Engineer: The target is a DinB family protein from Alphaproteobacteria: MIALLLLAFPVAALAQQSHQSHDMAGHEAGVQQHTTSTSIPTETGQDAFATITEIVKLLQNDPETDWSKVSIDALREHLVDMNEVTLNSATKTIESDNSVGFNVTGVGRTIAAIQRMVTAHAPMLAAETGWSVDTNTNDEGATMTIATSNKTELEKIKALGFYGVMTIGAHHQMHHMMMATGMNPH

The starting design is a 68-residue minibinder: MEFLELLEKFAEIYEKNGGDVDKAFEEFKKYMAENYGMQFDEDDDYYNSLFYLYFLQMYRAYKYYYLK

The two are predicted to dock like this:
Amino acid sequence: MIALLLLAFPVAALAQQSHQSHDMAGHEAGVQQHTTSTSIPTETGQDAFATITEIVKLLQNDPETDWSKVSIDALREHLVDMNEVTLNSATKTIESDNSVGFNVTGVGRTIAAIQRMVTAHAPMLAAETGWSVDTNTNDEGATMTIATSNKTELEKIKALGFYGVMTIGAHHQMHHMMMATGMNPH
Amino acid sequence: MEFLELLEKFAEIYEKNGGDVDKAFEEFKKYMAENYGMQFDEDDDYYNSLFYLYFLQMYRAYKYYYLK
Repeated sequence: MIALLLLAFPVAALAQQSHQSHDMAGHEAGVQQHTTSTSIPTETGQDAFATITEIVKLLQNDPETDWSKVSIDALREHLVDMNEVTLNSATKTIESDNSVGFNVTGVGRTIAAIQRMVTAHAPMLAAETGWSVDTNTNDEGATMTIATSNKTELEKIKALGFYGVMTIGAHHQMHHMMMATGMNPH
Repeated sequence: MEFLELLEKFAEIYEKNGGDVDKAFEEFKKYMAENYGMQFDEDDDYYNSLFYLYFLQMYRAYKYYYLK
């Protein structure tokens, strides 16, 4: 998975989990699946196909999958949007006392990709971080403004930038959840 | 950390619906829309299927942490 290397498995359960992972080493027993920085869209289409393969395996192995709600074509569109935003967008950062704003712009097909990605990602980012995330779409792309009262987290958001904060969320947890549930990462 | 808090909310929704996956899906979707501004168009496969994949990810995490 693209930015699935978010170590989003929360550390709150770490002490209890260390005694339960017999069949799966929770700290990467040597086989690397994909980390954030190396398996992102800068590689060939093989990463997209590997992502789709893993998701299809999950869906087929779960008897509760409702196939009427699945669209692999939509997933593929999403992976294309991720590439467009990562490779072809431009960002201007706007700082204020309690927020960091990103004005994200593109041309041609990149505009719609920015709008879809920001719209889809912002609620998940907010839910999983506790940050207040506000977005707006516009003729050139979108804006994303992230607010928190924690100055240390504001410094983190500035350091991550738009492309970094877009790696935080449930999509990045797929590989880690697979490892935690005993699924083969490859 | 915030992921575990979200997972606790998912667990509340799932258990309140008696373990009915379809009812939990609809209520979790409503929760995300009401609390985080997630928008849905029932005819838009892009957002609907991506959210379904997100829901399945939460459900798998729930099964791992609460049912194992």

Where does it sit?

Analyst: Binder helices 1 and 2 meet the target around Pro123, Ala127 and Glu128. Helix 3 reaches target His78, Asp81 and an acidic loop carrying Asp62 and Glu64. All structures and outcomes here are computed, with no experiment behind them. Each step mutates the parent, the best design so far, and only improvements carry forward.

Engineer: Assume p.Val21Asn, where the helix 2 valine grazes target Glu64. Is binding predicted to drop?

Analyst: No, it is predicted to stay about level, so the parent stays. Asn21 also grazes Glu64, while the pose shifts and binder Ser49 gains a hydrogen bond to the backbone of target Ser71.

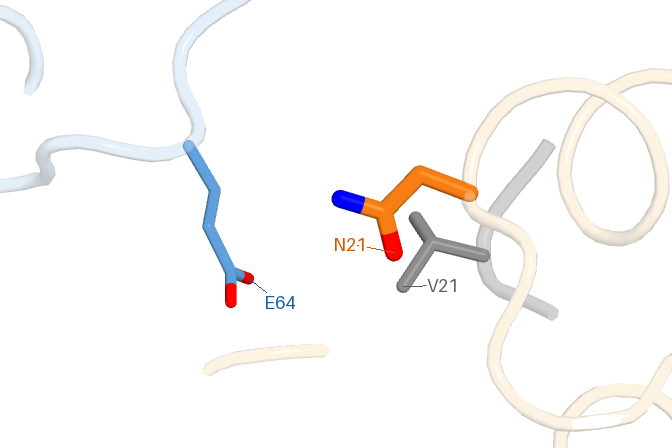
Binder p.Val21Asn beside target Glu64, with the old side chain gray, the new orange and target residues blue. Throughout, dashed lines are the polar contacts of just the one model drawn; a bond that most other predictions lack is treated as absent in the text.

Engineer: Tag p.Val21Trp + p.Tyr47Gln + p.Gln57Tyr as better, worse or tie. In helix 3, Tyr47 contacts target Arg116, Thr119 and Ala120, and Gln57 meets target Met174 and Met177.

Analyst: Worse, by prediction, with no reliable placement. Losing the Tyr47 ring may cost packing, but no mutation is isolated.

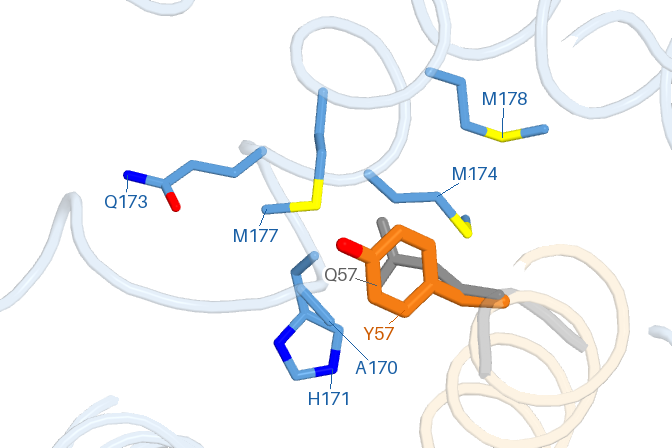
Mutation p.Gln57Tyr near target Gln173, Met174 and Met177.

Engineer: True or false: p.Met1Phe + p.Leu4Ile + p.Tyr36Trp strengthens predicted binding. Only Tyr36, in helix 2, has steady contacts, with target Pro123, Ala126 and Ala127.

Analyst: False; predicted binding is far weaker and the pose uncertain. Tryptophan might crowd that patch, though the other mutations could contribute.

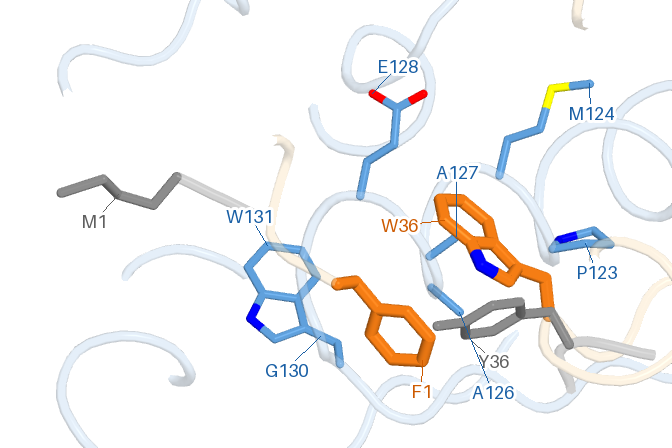
Mutations p.Tyr36Trp + p.Met1Phe laid onto the parent's pose, near target Pro123, Ala127 and Trp131.

Engineer: Glu2, in helix 1, lies against target Glu128 and Thr129. Is predicted binding preserved, improved or reduced following p.Glu2Tyr?

Analyst: Improved, giving a new parent. Tyr2 keeps those neighbors, the pose shifts, and binder Lys63 moves its salt bridge from target Asp62 to Glu64. Removing a negative charge beside Glu128 plausibly helps.

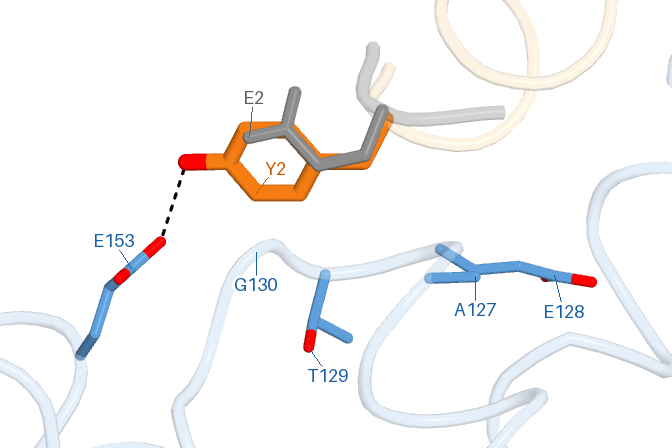
Mutation p.Glu2Tyr near target Glu128 and Thr129.

Engineer: Does p.Tyr2Ser + p.Met38Phe + p.Ala61Lys make a better binder? Besides Tyr2, it replaces loop residue Met38, touching target Pro123 and Met124, and helix 3's Ala61, without steady contacts.

Analyst: No, a far worse one is predicted. Without a dependable pose, contacts cannot explain why.

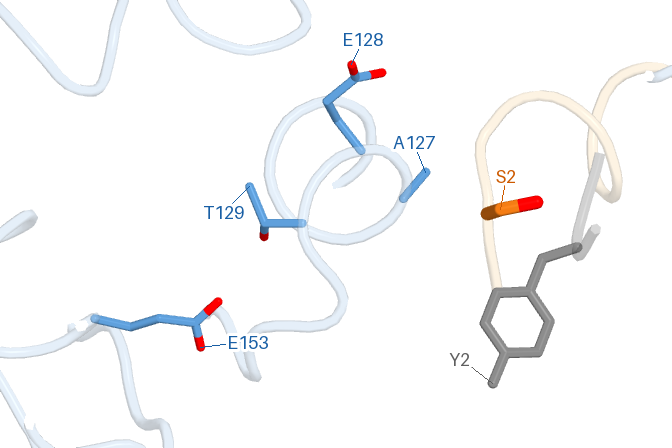
Mutation p.Tyr2Ser near target Glu128 and Thr129.

Engineer: Assume p.Tyr36Thr alone removes the ring covering target Pro123, Ala126 and Ala127. Is binding predicted to drop?

Analyst: Yes, steeply, and no clear pose emerges. Threonine is probably too short to cover that nonpolar patch.

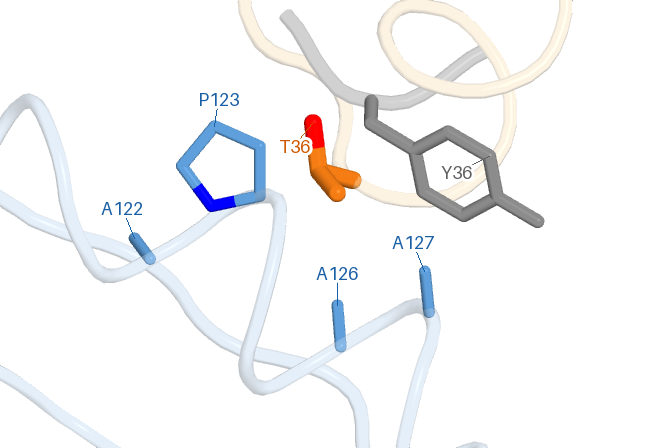
Mutation p.Tyr36Thr near target Pro123, Ala126 and Ala127.

Engineer: Leu6, in helix 1, rests on target Ala127. Is p.Leu6Tyr better, worse or a tie?

Analyst: Far worse in the prediction, with placement unresolved. A larger, more polar side chain may not fit there.

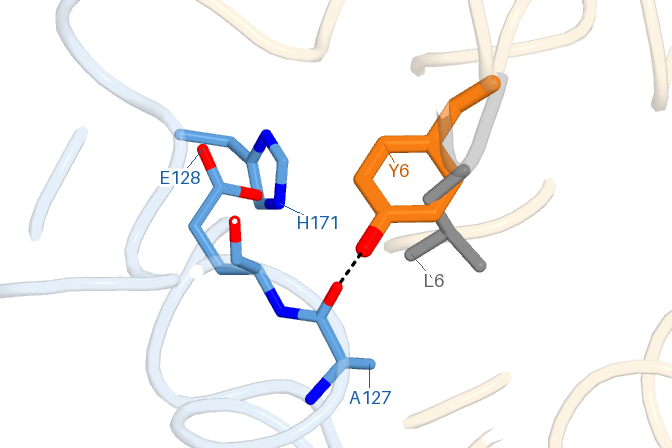
Mutation p.Leu6Tyr near target Ala127 and Glu128.

Engineer: True or false: p.Met38Tyr + p.Ser49Leu + p.Gln57Phe strengthens predicted binding. Met38 touches target Pro123 and Met124, helix 3's Ser49 touches target Ser71, and Gln57 now meets target Ile2, Ala3 and Gln173.

Analyst: False; predicted binding weakens greatly, with no trustworthy pose. All three add bulk, so crowding is possible.

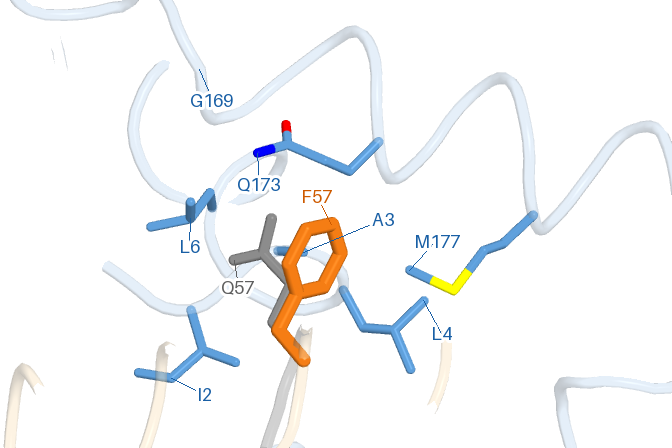
Mutation p.Gln57Phe laid onto the parent's pose, near target Ile2, Ala3 and Gln173.

Engineer: Met32, in helix 2, touches target Ala127. Does p.Met32Phe preserve, improve or reduce predicted binding?

Analyst: It improves it and carries forward. Phe32 spans target Pro123, Met124 and Ala127, and binder Leu50 gains target Leu75. The ring likely covers this hydrophobic surface more fully.

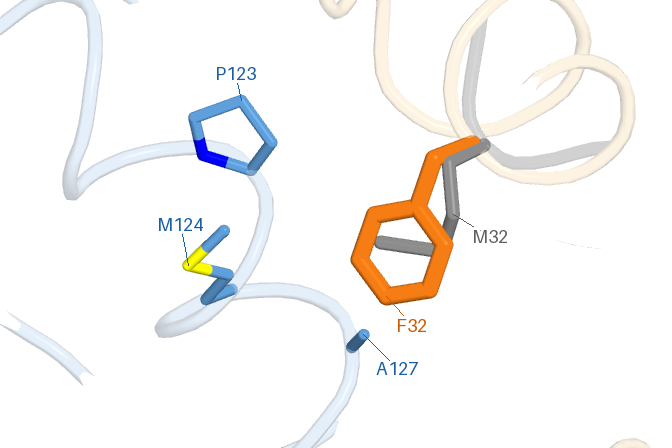
Mutation p.Met32Phe near target Pro123, Met124 and Ala127.

Engineer: Met38 now rests only on target Pro123. Does p.Met38Ile make a better binder?

Analyst: No, a worse one, as modelled. Ile38 keeps that contact, but the pose shifts: binder Tyr47 loses target Thr119, while binder Tyr2 gains a hydrogen bond to target Glu153. Branching may suit this loop poorly.

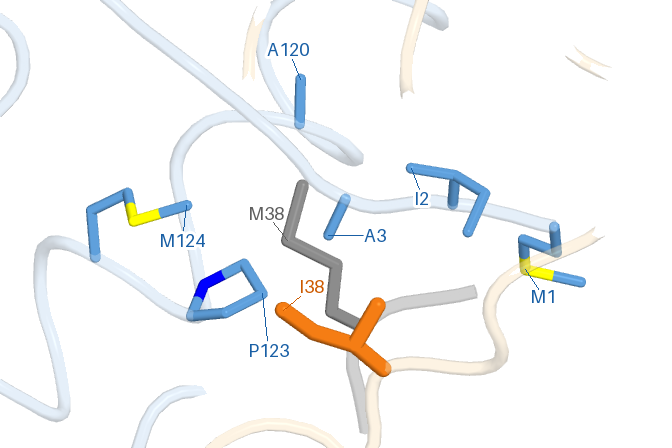
Mutation p.Met38Ile near target Pro123 and Met124.

Engineer: Assume p.Tyr36Phe + p.Asp45His + p.Tyr64Lys. Tyr36 covers its usual patch; in helix 3, Asp45 brushes target Ala74 and Tyr64 currently lacks steady contacts. Is binding predicted to drop?

Analyst: Yes. Phe36 keeps the patch, His45 brushes target Ser71 and Ala74, and Lys64 grazes target Met178. These contacts don't explain the decline.

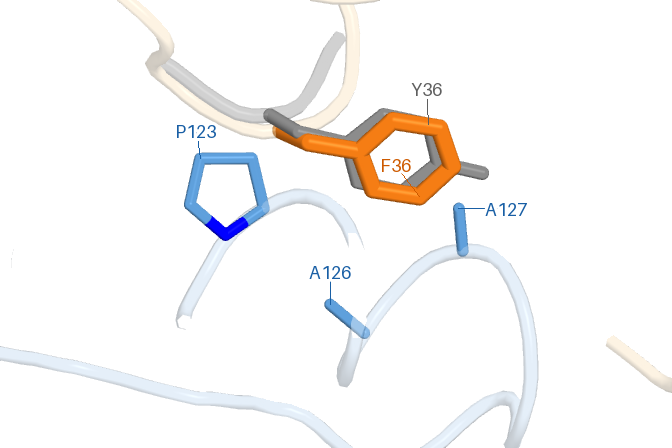
Mutation p.Tyr36Phe near target Pro123, Ala126 and Ala127.

Engineer: Tag p.Tyr2Ala + p.Leu4Phe + p.Tyr59Arg as better, worse or tie. Tyr2 lies along target Glu128 to Gly130, helix 1's Leu4 has no steady partner, and helix 3's Tyr59 hydrogen-bonds to target Glu64.

Analyst: Predicted better, so all three join the parent. Ala2 touches target Thr129, Phe4 finds no steady partner, and Arg59 forms salt bridges with target Asp62 and Glu64. Charge pairing is a plausible reason, though not isolated.

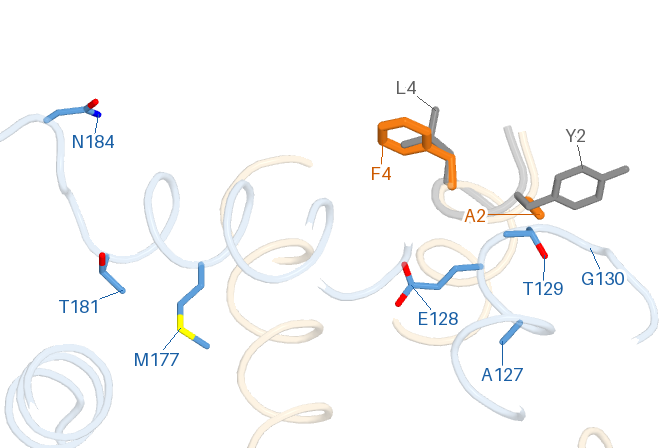
Mutations p.Tyr2Ala + p.Leu4Phe with target Glu128, Thr129 and Met177.

Engineer: True or false: p.Ala2Ser + p.Arg59Tyr, replacing the residues on target Thr129 and that acidic pair, strengthens predicted binding.

Analyst: False; predicted binding weakens. Tyr59 hydrogen-bonds to target Glu64 without the salt bridges, Ser2 only skims the target, and binder Phe3 and Tyr54 lose packing against target Glu128. Any of these losses could matter.

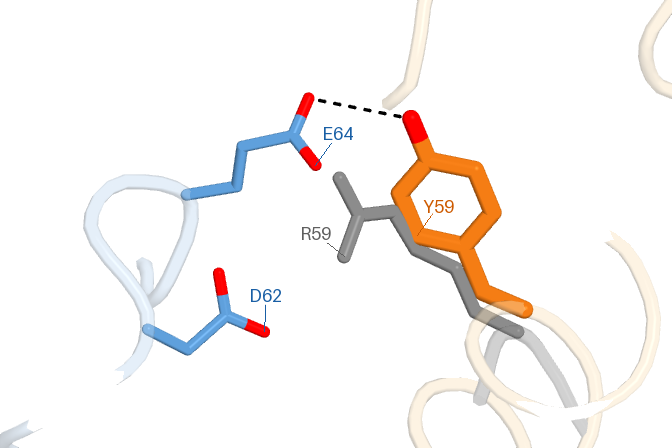
Mutation p.Arg59Tyr near target Asp62 and Glu64.

Engineer: Tyr54, in helix 3, contacts target Met124 and hydrogen-bonds to target Glu128. Is predicted binding preserved, improved or reduced following p.Tyr54Met?

Analyst: Greatly reduced. Met54 keeps only Met124, and binder Asp22 loses its salt bridge to target Lys69. The tyrosine's ring and hydroxyl probably anchor this region.

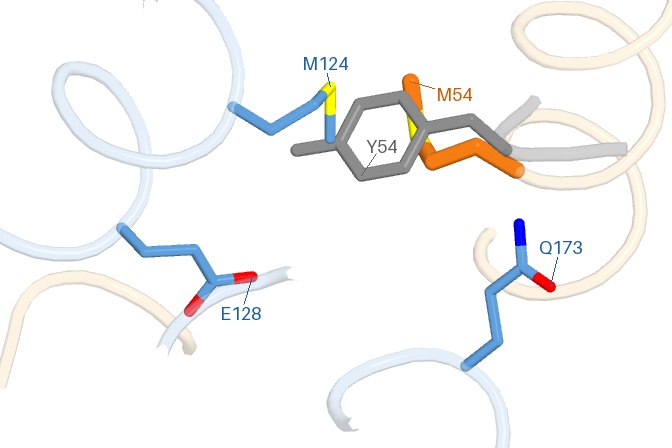
Mutation p.Tyr54Met near target Met124 and Glu128.

Engineer: Does p.Phe51Asp + p.Gln57Asn make a better binder? In helix 3, Phe51 touches target Met124, and Gln57 meets target Gln173 and Met177.

Analyst: No, a far worse one is predicted, with no settled pose. Putting a charge against methionine could be costly, as could shortening Gln57.

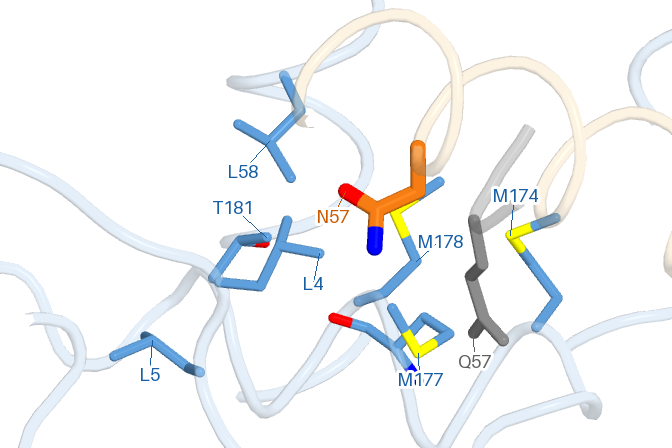
Mutation p.Gln57Asn near target Met174 and Met177.

Engineer: Assume p.Tyr46Glu + p.Arg59Asn + p.Ala61Thr, all in helix 3. Tyr46 hydrogen-bonds to target His78 and Asp81, Arg59 pairs with the acidic loop, and Ala61 now touches target His176. Is binding predicted to drop?

Analyst: Yes. Glu46 touches only target Ala74, Asn59 hydrogen-bonds to target Glu64 without salt bridges, and Thr61 has no steady contact. The losses may add up.

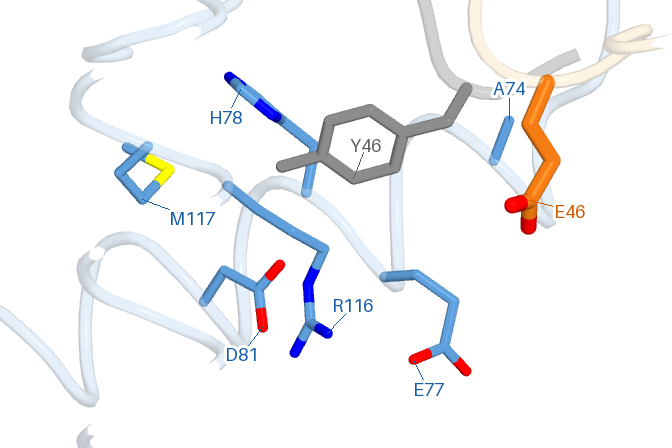
Mutation p.Tyr46Glu near target Ala74, His78 and Asp81.

Engineer: Tag p.Tyr36Met, replacing the ring on target Pro123, Ala126 and Ala127: better, worse or tie?

Analyst: Worse, as computed. Met36 touches the same residues, but a flexible chain may cover them less snugly than a flat ring.

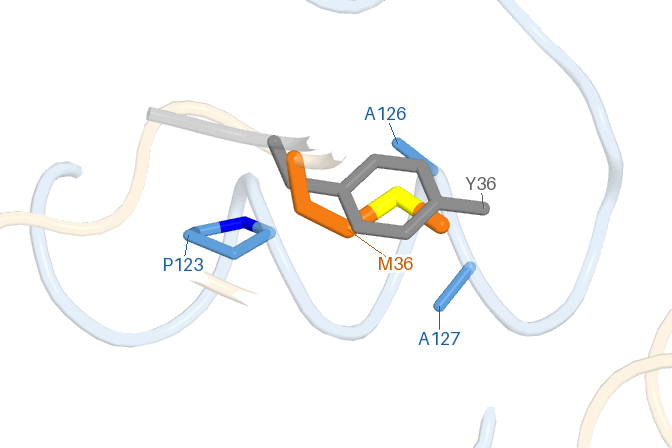
Mutation p.Tyr36Met near target Pro123, Ala126 and Ala127.

Engineer: True or false: p.Val21Asn + p.Ala61Leu strengthens predicted binding. Val21 now rests against target Glu64, and Ala61 against target His176.

Analyst: True, predicted binding improves, and both are kept. Asn21 hydrogen-bonds to Glu64, while Leu61 may offer His176 more nonpolar surface. Asn21 alone ties on an earlier parent, so the gain could reflect leucine or the changed context.

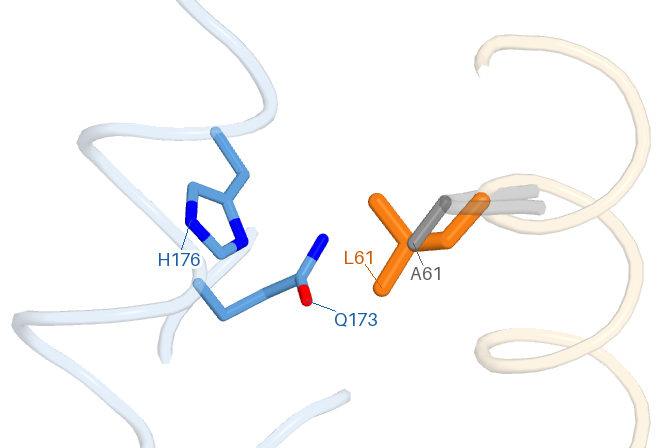
Mutation p.Ala61Leu near target Gln173 and His176.

Engineer: Which design is best overall?

Analyst: That last one: MAFFELLEKFAEIYEKNGGDNDKAFEEFKKYFAENYGMQFDEDDDYYNSLFYLYFLQMRRLYKYYYLK

Relative to the start, it carries p.Glu2Ala + p.Leu4Phe + p.Val21Asn + p.Met32Phe + p.Tyr59Arg + p.Ala61Leu. Its predicted binding is far better, and its interface is confidently modelled.

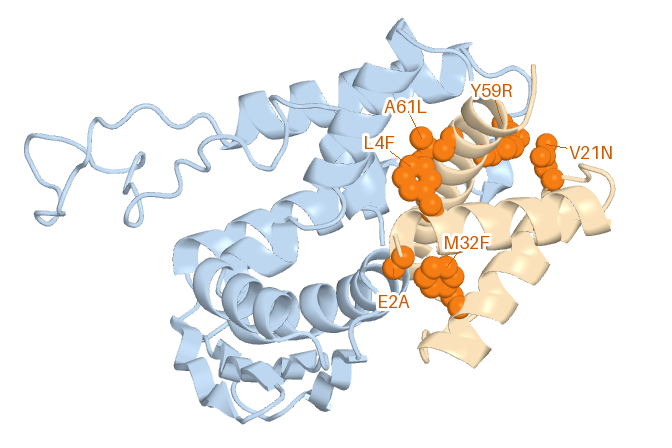
The final complex, with the target pale blue, the binder pale orange and side chains differing from the start as orange spheres.

Engineer: What does this target want from a binder?

Analyst: The predictions favor binder Phe32 and Tyr36 over the nonpolar patch around target Pro123 and Ala127. They favor tyrosines that both pack and hydrogen-bond: Tyr54 at target Met124 and Glu128, and probably Tyr46 at target His78 and Asp81. Binder position 2 appears to prefer an uncharged residue. Combined mutations suggest Arg59 and Asn21 facing the target's acidic loop, and Leu61 against target His176.

In the binder, the predictions disfavor threonine or methionine at 36, methionine at 54, tyrosine at 6 and isoleucine at 38. Keeping the same neighbors is not always enough, so side-chain shape likely matters too.